# Mutating a nanobody against a bacterial biotin ligase

Target, bacterial biotin--[acetyl-CoA-carboxylase] ligase: MPLGKPLLEFEELPSTNSYLLGNISLCSQHGLTVWTHKQTSGRGRAGRTFISPSNQVLTFSVVIHSGDSEDRLHLWALWSGLALFRSLSGKGLPNLRLKWPNDLLDGRRKLAGILVERGPWHQAGLNSLIIGIGLNVSGSASDFPTELKDKVTTLHAATGIVFSPKELLRKILDNLQIIIRELRADSSLKLLEEWQVASNIIGQLVGWDKDSLIQTGLVERLDPRGFPQIRVENGQLYTHIAGDLIHYDKM

Starting nanobody: QVQLVESGGGLVQAGGSLRLSCAASGLTISDYLMGWFRQAPGKEREFVAAILRSGSTIYADSVKGRFTISRDNSKNTQYLQMNSLKPEDTAVYYCAALKFGGTRRRNFFRYWGQGTQVTVSS

A model of the two together, with the target as the first chain:
């Protein structure tokens, strides 16, 4: 079933993910996509808010049916990130980069966020996944709240190019479809290697909270489940599976 | 005053080898995480290799199996042995030093060399 068929287009929704979470019959349709021109209550990972200044963010959710076990569902944020990265490669973004687990950046500024949630539909060993993507297309960082102006950018601000949101949507869904075919050909380790390259995550200095103390180390690789393996100063290897990861990617 | 001075760069044909050296003064390399980074024209600086105080090493995927980082504490010098060089290894290579600053510090590579050019011809 091709992704983006059917495509449900709305002028305004609270959240494209929330809309699908409330509609089990829509989630029974693999590839069904909800696109809104305005999102008034956008959501991010871990209870965060995703800010969508009016009509300048490509905001959509796509339904994916997956037989993946529950401990592998987070990989879909990585796969969706690869779809975004492939869609924007060669478009005048020399500093385009993925950030673990669910962000697309231009340098240090966020271009896109991804939110993967388990949908309400389940049958015959398949679960519905709802993959929400918000991509900053037009306008500039000045259109965002003051606290975000140093942390975000748009495709137009970064490239000077005017992009069609509908053409971007099609391209992203096409690249996600290609990734789904590659996953069926048992290529997940190769896709993770591509993700590592797209993020430059190996050798990044990172930090995380442990018992109210910040621990630090260098990322050595992603493990086969998509989690960072971090070499700490004493030589031990730590696998980060939960909580925020602080990126000290400036050299 | 801290200085990191790279040497050993140059022009080499694909498949060849080079050994880069980074001589340190004003710091003791055994107290630091030591690293190599590189920057090709028009690209961001990227990680190549690091050696931790423990002796553990980390390599970028693009160089794993071809490059070896090492250090000689008695000479206060770190090295990058580069084998099986490819044209895509062409870049300015920088030596870097980081000292971890406790549990709440934002730890960055604090000191950088001026860089040495490596050019790999096909």
């Amino acid at each position: 079933m091709p992704l983006g068929k059917p495509l449900l287009e709305f002028e305004e929704l609270p959240s494209t993910n929330s809309y699908l979470l409330g509609n089990i019959s829509l989630c029974s349709q693999h590839g069904l996509t909800v696109w809104t021109h305005k999102q008034t209550s956008g959501r991010g990972r871990a209870g965060r808010t995703f800010i969508s200044p009016s009509n300048q963010v490509l905001t959509f959710s796509v339904v994916i049916h997956s037989g993946d076990s529950e401990d592998r569902l987070h990989l879909w944020a990585l796969w969706s990130g690869l779809a975004l990265f492939r869609s924007l490669s060669g478009k005048g973004l020399p500093n385009l980069r993925l950030k673990w687990p669910n962000d697309l950046l231009d340098g240090r500024r966020k271009l896109a966020g991804i939110l993967v949630e388990r949908g309400p539909w389940h049958q015959a060993g398949l679960n519905s996944l709802i993959i929400g993507i918000g991509l900053n297309v037009s306008g500039s960082a000045s259109d965002f709240p003051t606290e975000l102006k140093d942390k975000v950018t748009t495709l137009h601000a970064a490239t000077g190019i005017v992009f069609s949101p509908k053409e971007l949507l099609r391209k992203i869904l096409d690249n996600l479809q290609i990734i789904i075919r590659e996953l069926r050909a048992d290529s997940s380790l190769k896709l993770l290697e591509e993700w590592q390259v797209a993020s430059n995550i190996i050798g990044q200095l990172v930090g995380w909270d442990k018992d109210s103390l910040i621990q630090t180390g260098l990322v050595e690789r992603l493990d086969p489940r998509g989690f960072p393996q971090i070499r700490v100063e004493n030589g031990q290897l730590y696998t980060h599976i939960a909580g925020d990861l602080i990126h000290y990617d400036k050299m | 005053q801290v200085q990191l001075v790279e040497s050993g760069g140059g022009l080499v044909q694909a498949g060849g080898s080079l050994r880069l050296s980074c001589a340190a003064s004003g710091l003791t390399i055994s107290d630091y995480l030591m690293g190599w980074f590189r920057q090709a024209p028009g690209k961001e600086r990227e990680f190549v290799a690091a050696i931790l105080r423990s002796g553990s090493t980390i390599y970028a995927d693009s160089v794993k199996g071809r490059f070896t980082i090492s250090r000689d504490n008695s000479k206060n010098t770190q090295y990058l042995q580069m084998n099986s060089l490819k044209p895509e290894d062409t870049a300015v290579y920088y030596c870097a030093a980081l000292k971890f600053g406790g549990t709440r510090r934002r730890n960055f590579f604090r000191y950088w060399g001026q860089g040495t050019q490596v050019t790999v011809s096909s």

The target site combines hydrophobic residues (Ile202, Leu205, Leu218, Tyr248) with a charged group (Glu220, Arg231, Glu233). The nanobody meets it with both CDR loops and framework. Numbering is sequential along each chain, and every residue numbered above 122 belongs to the target.

All structures and binding effects here are computed, not measured. Each step mutates the reference, the best nanobody so far, and is compared with it.

## Step 1: Phe100Asn

Q: Does Phe100Asn improve binding to the target?

A: No, predicted binding is worse. In CDR3, Phe100 rests against target Leu205, Thr216 and Glu233, and the small, polar asparagine probably cannot replace that packing. The variant has no reliable pose, and the starting design stays.

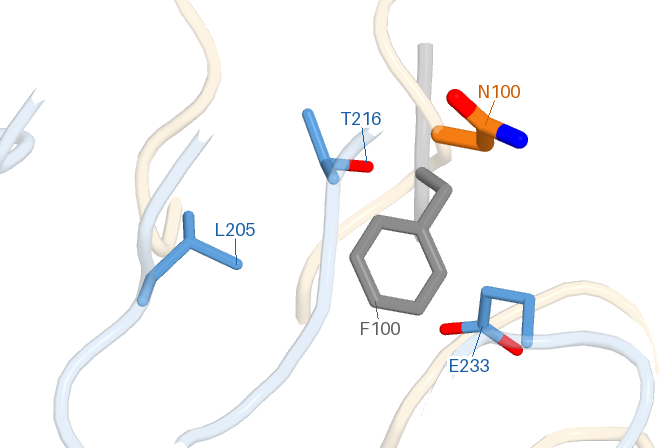
Phe100Asn, with the old side chain gray, the new one orange, and target Leu205, Thr216 and Glu233 blue. The close-ups each come from a single predicted structure, whose polar contacts are dashed; the text counts only contacts that most of the models share.

## Step 2: Phe100Leu

Q: How does Phe100Leu affect affinity?

A: Predicted affinity increases, making this the reference. Leucine keeps only the Glu233 contact, while binder Asn107 replaces Phe108 against Tyr248. A hydrophobic side chain without a rigid ring may fit more easily here.

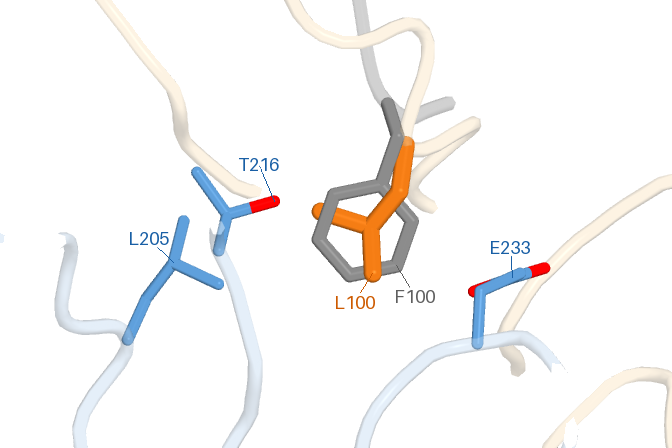
Phe100Leu beside target Leu205, Thr216 and Glu233.

## Step 3: Ser56Tyr + Leu98Phe + Asn107Trp

Q: Could these mutations weaken the interaction?

A: Yes, they are predicted to weaken it and are dropped. Tyr56 adds hydrogen bonds to target Glu220 and Arg231, and Phe98 still meets Leu205, but Trp107 cedes Tyr248 to Phe108. The added bulk may be awkward, though no single mutation can be blamed.

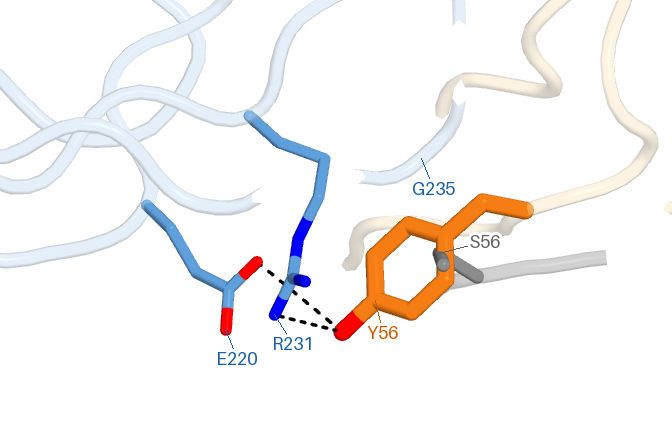
Ser56Tyr near target Glu220 and Arg231.

## Step 4: Leu52Lys + Ile58Val + Leu100Gly

Q: What does this combination do to binding?

A: It greatly weakens predicted binding and is discarded. In the reference, Leu52 touches Arg231 and Glu233, Ile58 touches Leu218, Glu220 and Arg231, and Leu100 touches Glu233. The variant cannot be placed with confidence, but all three mutations plausibly reduce hydrophobic packing.

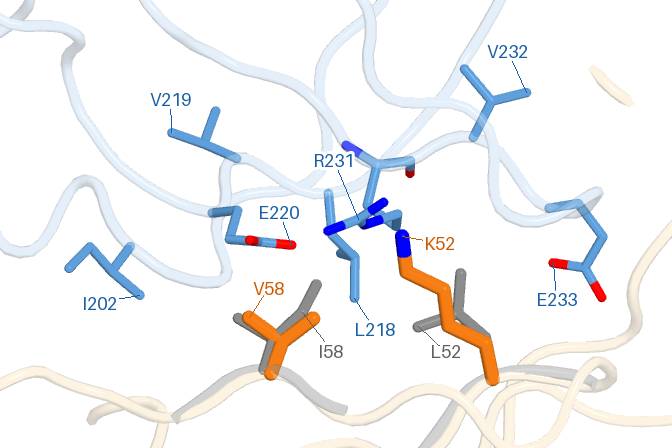
Ile58Val and Leu52Lys overlaid on the earlier pose, near target Leu218, Glu220, Arg231 and Glu233.

## Step 5: Leu100Tyr

Q: Is Leu100Tyr a gain, a loss or neutral?

A: A large predicted loss, so leucine stays. Tyrosine reaches Thr216 and Gly217 as well as Glu233, while binder Asn107 loses Tyr248. Like phenylalanine, it may be too rigid, and its hydroxyl could be costly to bury.

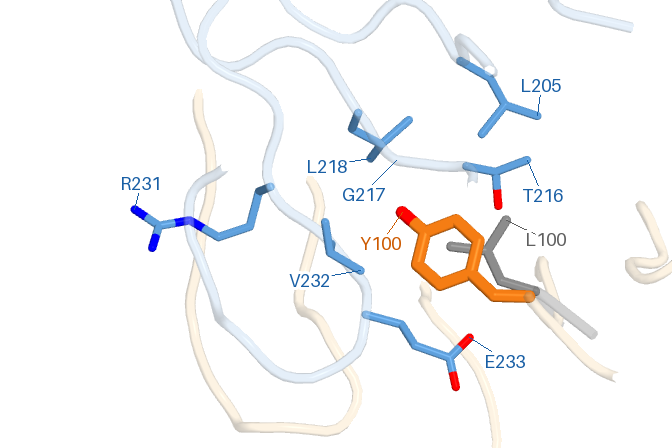
Leu100Tyr among target Thr216, Gly217 and Glu233.

## Step 6: Leu98Ile + Gly102Asn + Phe108Val

Q: Do these CDR3 mutations improve binding?

A: Yes, predicted binding improves, and all three join the reference. Ile98 keeps Leu205, Asn102 touches Leu213 and hydrogen-bonds to Gln215, and position 108 trades Lys250 for Leu205 and Tyr248. The binder's Gly101 backbone gains a hydrogen bond to Thr216, while Asp61 loses one to Gln196. Compact, branched side chains may suit the surface around Leu205, though their share is not isolated.

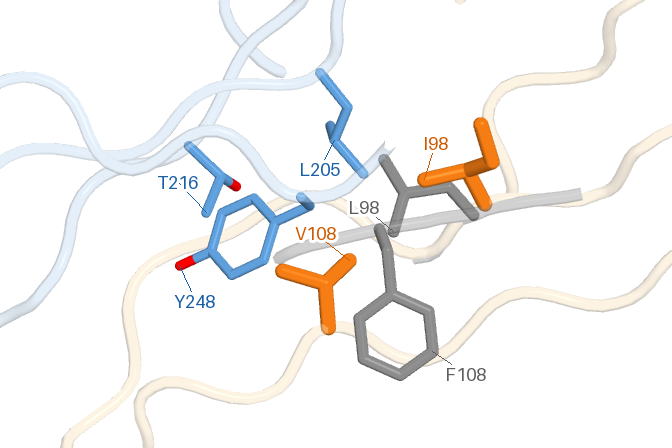
Phe108Val and Leu98Ile near target Leu205, Thr216 and Tyr248, with the old binder overlaid on the new pose.

## Step 7: Ile58Arg

Q: What is the effect of Ile58Arg on affinity?

A: Computed affinity falls sharply, so CDR2 keeps Ile58. Arginine forms a salt bridge with Glu220, but loses Leu218 and brings positive charge close to target Arg231. Repulsion and lost hydrophobic packing probably outweigh the new bridge.

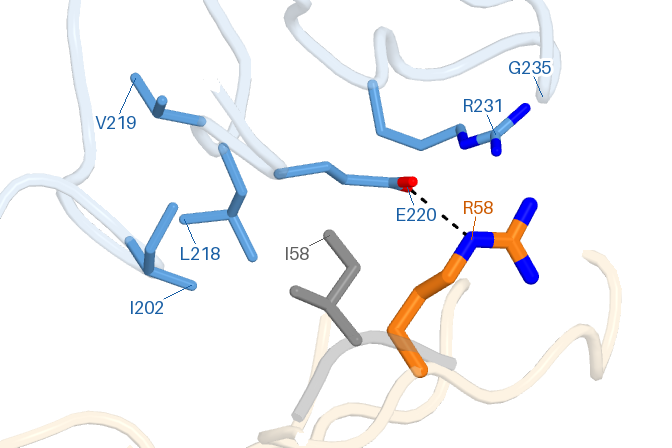
Ile58Arg beside target Leu218, Glu220 and Arg231.

## Step 8: Leu52Phe + Arg53Gln + Ile98Met

Q: Could this set weaken the interaction?

A: Unlikely; predicted binding stays similar, and the reference stands. Phe52 adds Leu218, which framework Phe47 loses. Gln53 gives up the salt bridge to Glu233, and Met98 leaves Leu205. The new packing may offset these losses, or the lost contacts may matter little.

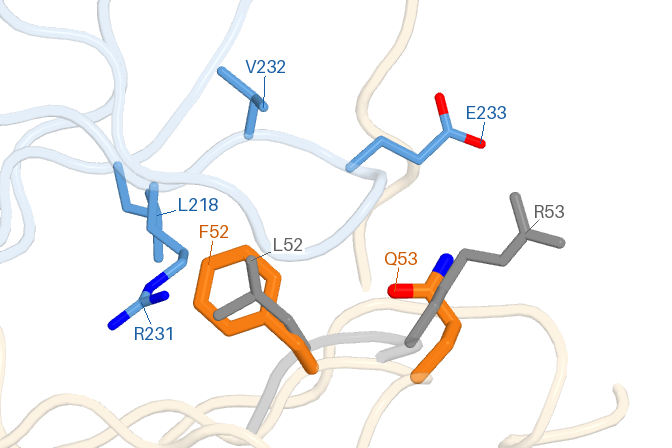
Leu52Phe and Arg53Gln near target Leu218, Arg231 and Glu233.

## Step 9: Leu33Ala + Thr103Gly + Arg106Asp + Asn107Asp

Q: What do these mutations do to binding?

A: They strengthen predicted binding and are carried forward. Ala33 loses Leu218, Gly103 loses a backbone hydrogen bond to Ile214, and Asp106 leaves Ile246 and Tyr248. Asp107 has no stable contact, and Asn102 releases Leu213 and Gln215. In exchange, binder Arg105 settles against Ile246 and Tyr248, and Ser54 meets Asn234. CDR3 may rearrange favorably, but the contacts alone do not explain the gain.

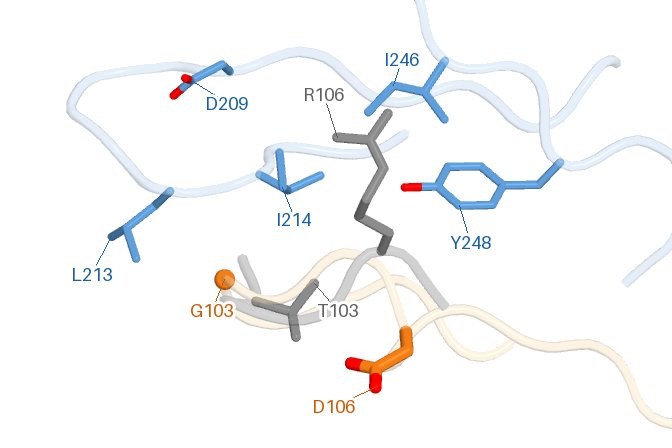
Thr103Gly and Arg106Asp near target Leu213, Ile214, Ile246 and Tyr248.

## Step 10: Ile58Leu + Arg105Ile + Val108Thr + Arg110Tyr

Q: Is this variant a gain, a loss or neutral?

A: A predicted loss, and it is not kept. Leu58 exchanges Leu218 and Arg231 for Ile202, while Ile105 and Thr108 disengage from the target. Tyr110 touches Leu205 and Lys250 but lacks arginine's hydrogen bonds to the Tyr248 and Met251 backbones. Losing hold of Tyr248 is one plausible cause.

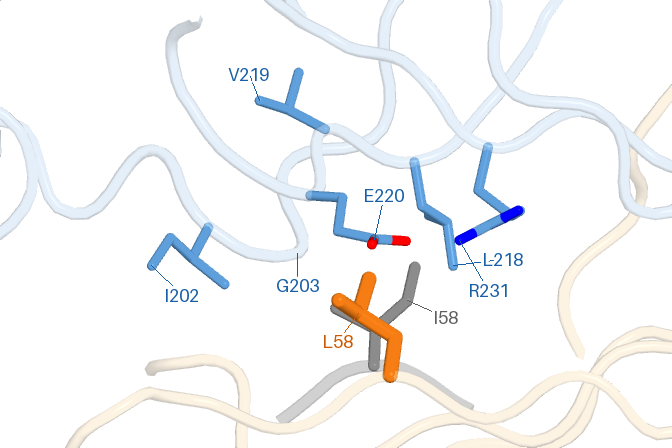
Ile58Leu among target Ile202, Leu218, Glu220 and Arg231.

## Step 11: Ser56Asp + Ile98Asp + Gly103Val

Q: Does this combination improve binding?

A: No, predicted binding is far worse, and the reference remains. There, Ser56 touches Arg231, Ile98 touches Leu205, and Gly103 grazes Leu213 and Ile214. A charge beside hydrophobic Leu205 could be costly, but the variant gives no dependable pose to check.

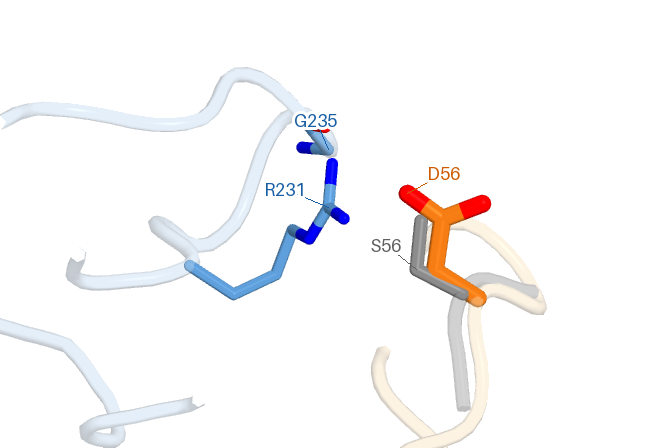
Ser56Asp overlaid on the earlier pose, near target Arg231 and Gly235.

## Step 12: Leu100Met

Q: How does Leu100Met affect affinity?

A: There is no discernible predicted effect, so leucine stays. Methionine keeps Glu233 and trades Thr216 for Leu205, Gly217 and Leu218. The tie fits a preference for nonaromatic hydrophobic side chains here.

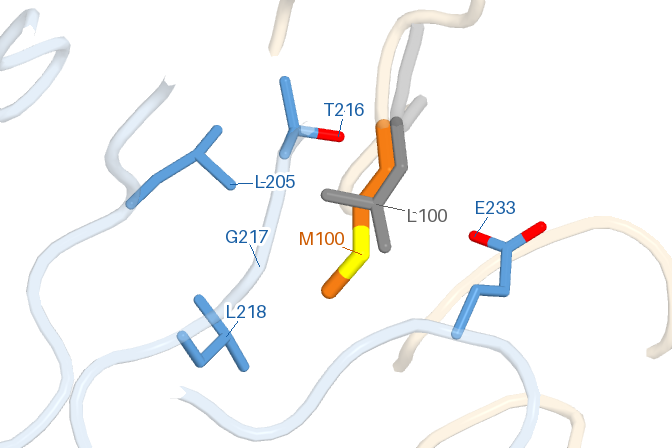
Leu100Met among target Leu205, Thr216, Gly217, Leu218 and Glu233.

## Step 13: Ser54Tyr + Ile58Met + Val108Ile + Arg110Tyr

Q: Could these mutations weaken the interaction?

A: Unlikely; binding is expected to stay similar, and none is adopted. Tyr54 adds Glu233, Met58 keeps isoleucine's partners, and Ile108 adds Ile214 and Thr216. Tyr110 hydrogen-bonds to the Leu205 backbone and lies along Tyr248, Asp249 and Lys250. Losses elsewhere, including binder Arg105's contact with Tyr248, may cancel these additions.

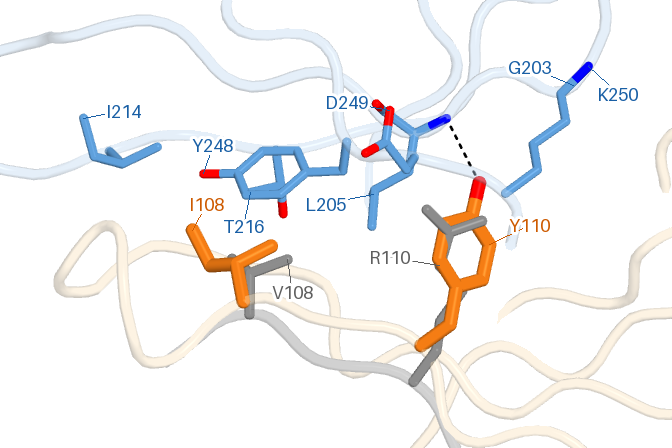
Arg110Tyr and Val108Ile near target Leu205, Ile214, Thr216 and Tyr248.

## Step 14: Phe109Pro

Q: What does Phe109Pro do to binding?

A: Nothing notable; modelled binding holds steady, and Phe109 stays. Phenylalanine only brushes Met251, so there is probably little to lose when proline makes no lasting contact. Binder Gly101 gains backbone hydrogen bonds with Thr216 and Glu233, while Arg105 loses Tyr248.

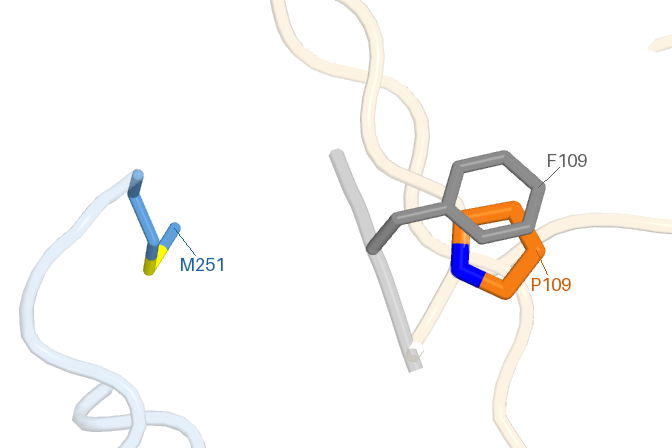
Phe109Pro beside target Met251.

## Step 15: Ile98Leu + Leu100Phe + Gly103Thr

Q: Is restoring these starting residues a gain, a loss or neutral?

A: A large predicted loss, so the reference stands. Leu98 shifts from Leu205 to Leu218, Phe100 spreads onto Leu205, Gly217 and Leu218, and Thr103 regains its backbone bond to Ile214. Binder Glu44, Ser56 and Arg105 lose target Asn95, Arg231 and Tyr248, respectively. The ring may unsettle neighboring packing, consistent with steps 2 and 5, but it is not tested alone here.

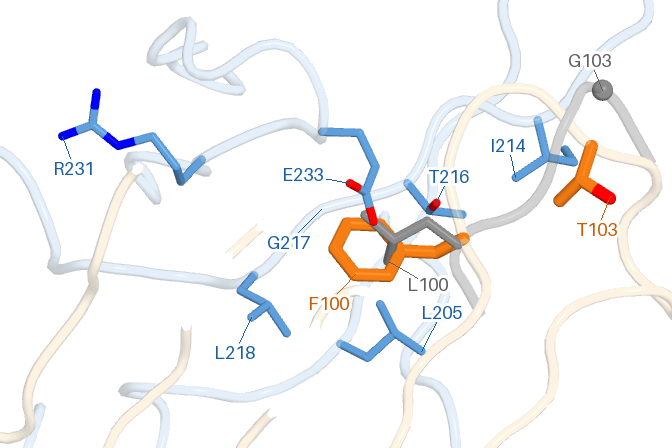
Leu100Phe and Gly103Thr near target Leu205, Ile214, Leu218 and Glu233.

## Step 16: Asp31Thr

Q: Does Asp31Thr improve binding?

A: No, the prediction is roughly neutral, and Asp31 stays. Neither side chain at this CDR1 position steadily touches the target, which probably explains the result. Framework Trp112 picks up packing against Met251 without evident benefit.

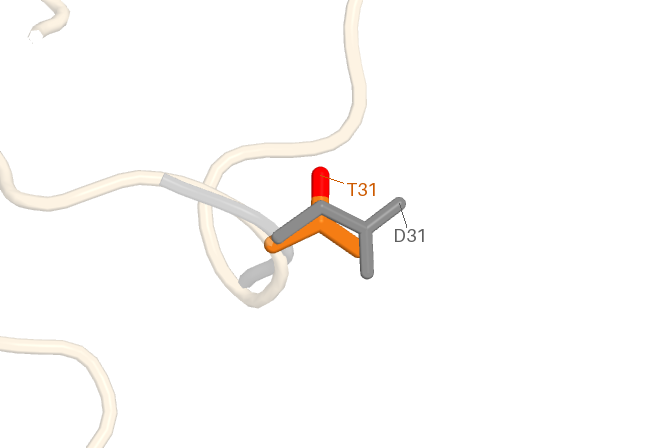
Asp31Thr, with no target residue close enough to draw.

## The final design

The best design comes from step 9 and carries Leu33Ala + Leu98Ile + Phe100Leu + Gly102Asn + Thr103Gly + Arg106Asp + Asn107Asp + Phe108Val. It is predicted to bind far better than the start, with a confidently modelled interface.

Final nanobody: QVQLVESGGGLVQAGGSLRLSCAASGLTISDYAMGWFRQAPGKEREFVAAILRSGSTIYADSVKGRFTISRDNSKNTQYLQMNSLKPEDTAVYYCAAIKLGNGRRDDVFRYWGQGTQVTVSS

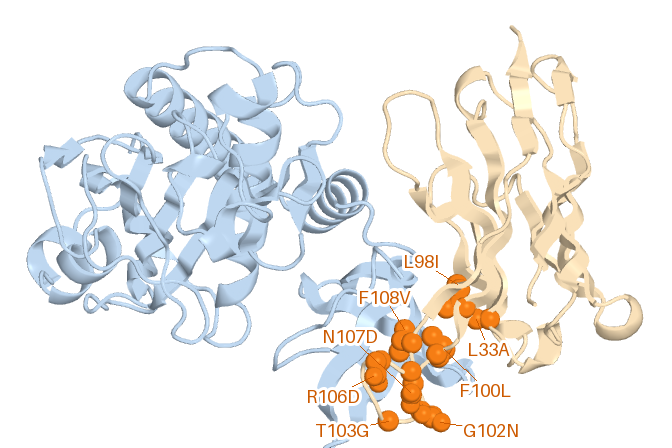
The final complex, with the target pale blue, the binder pale orange and the mutated side chains as orange spheres.

## What this target wants

The predictions favor moderately sized hydrophobic side chains in CDR3: Ile98 and Val108 against target Leu205, and leucine or methionine at position 100, near Thr216 and Glu233. Binder Arg105 covers Ile246 and Tyr248, Arg110 hydrogen-bonds to the target backbone, and the Gly101 backbone bonds to Thr216.

In CDR2, they favor a hydrophobic residue at position 58 that reaches Leu218, as isoleucine and methionine do. Binder Leu52 and Ser56 rest against Arg231, and Arg53 pairs with Glu233, though that bridge may be dispensable. Framework Phe47 covers Ile202, while binder positions 31 and 109 tolerate the mutations tried.

The predictions argue against aromatic rings or asparagine at position 100 and arginine at 58. Less certainly, because these come in combinations, they disfavor polar replacements at 98 and 108. Extra contacts alone do not ensure better predicted binding.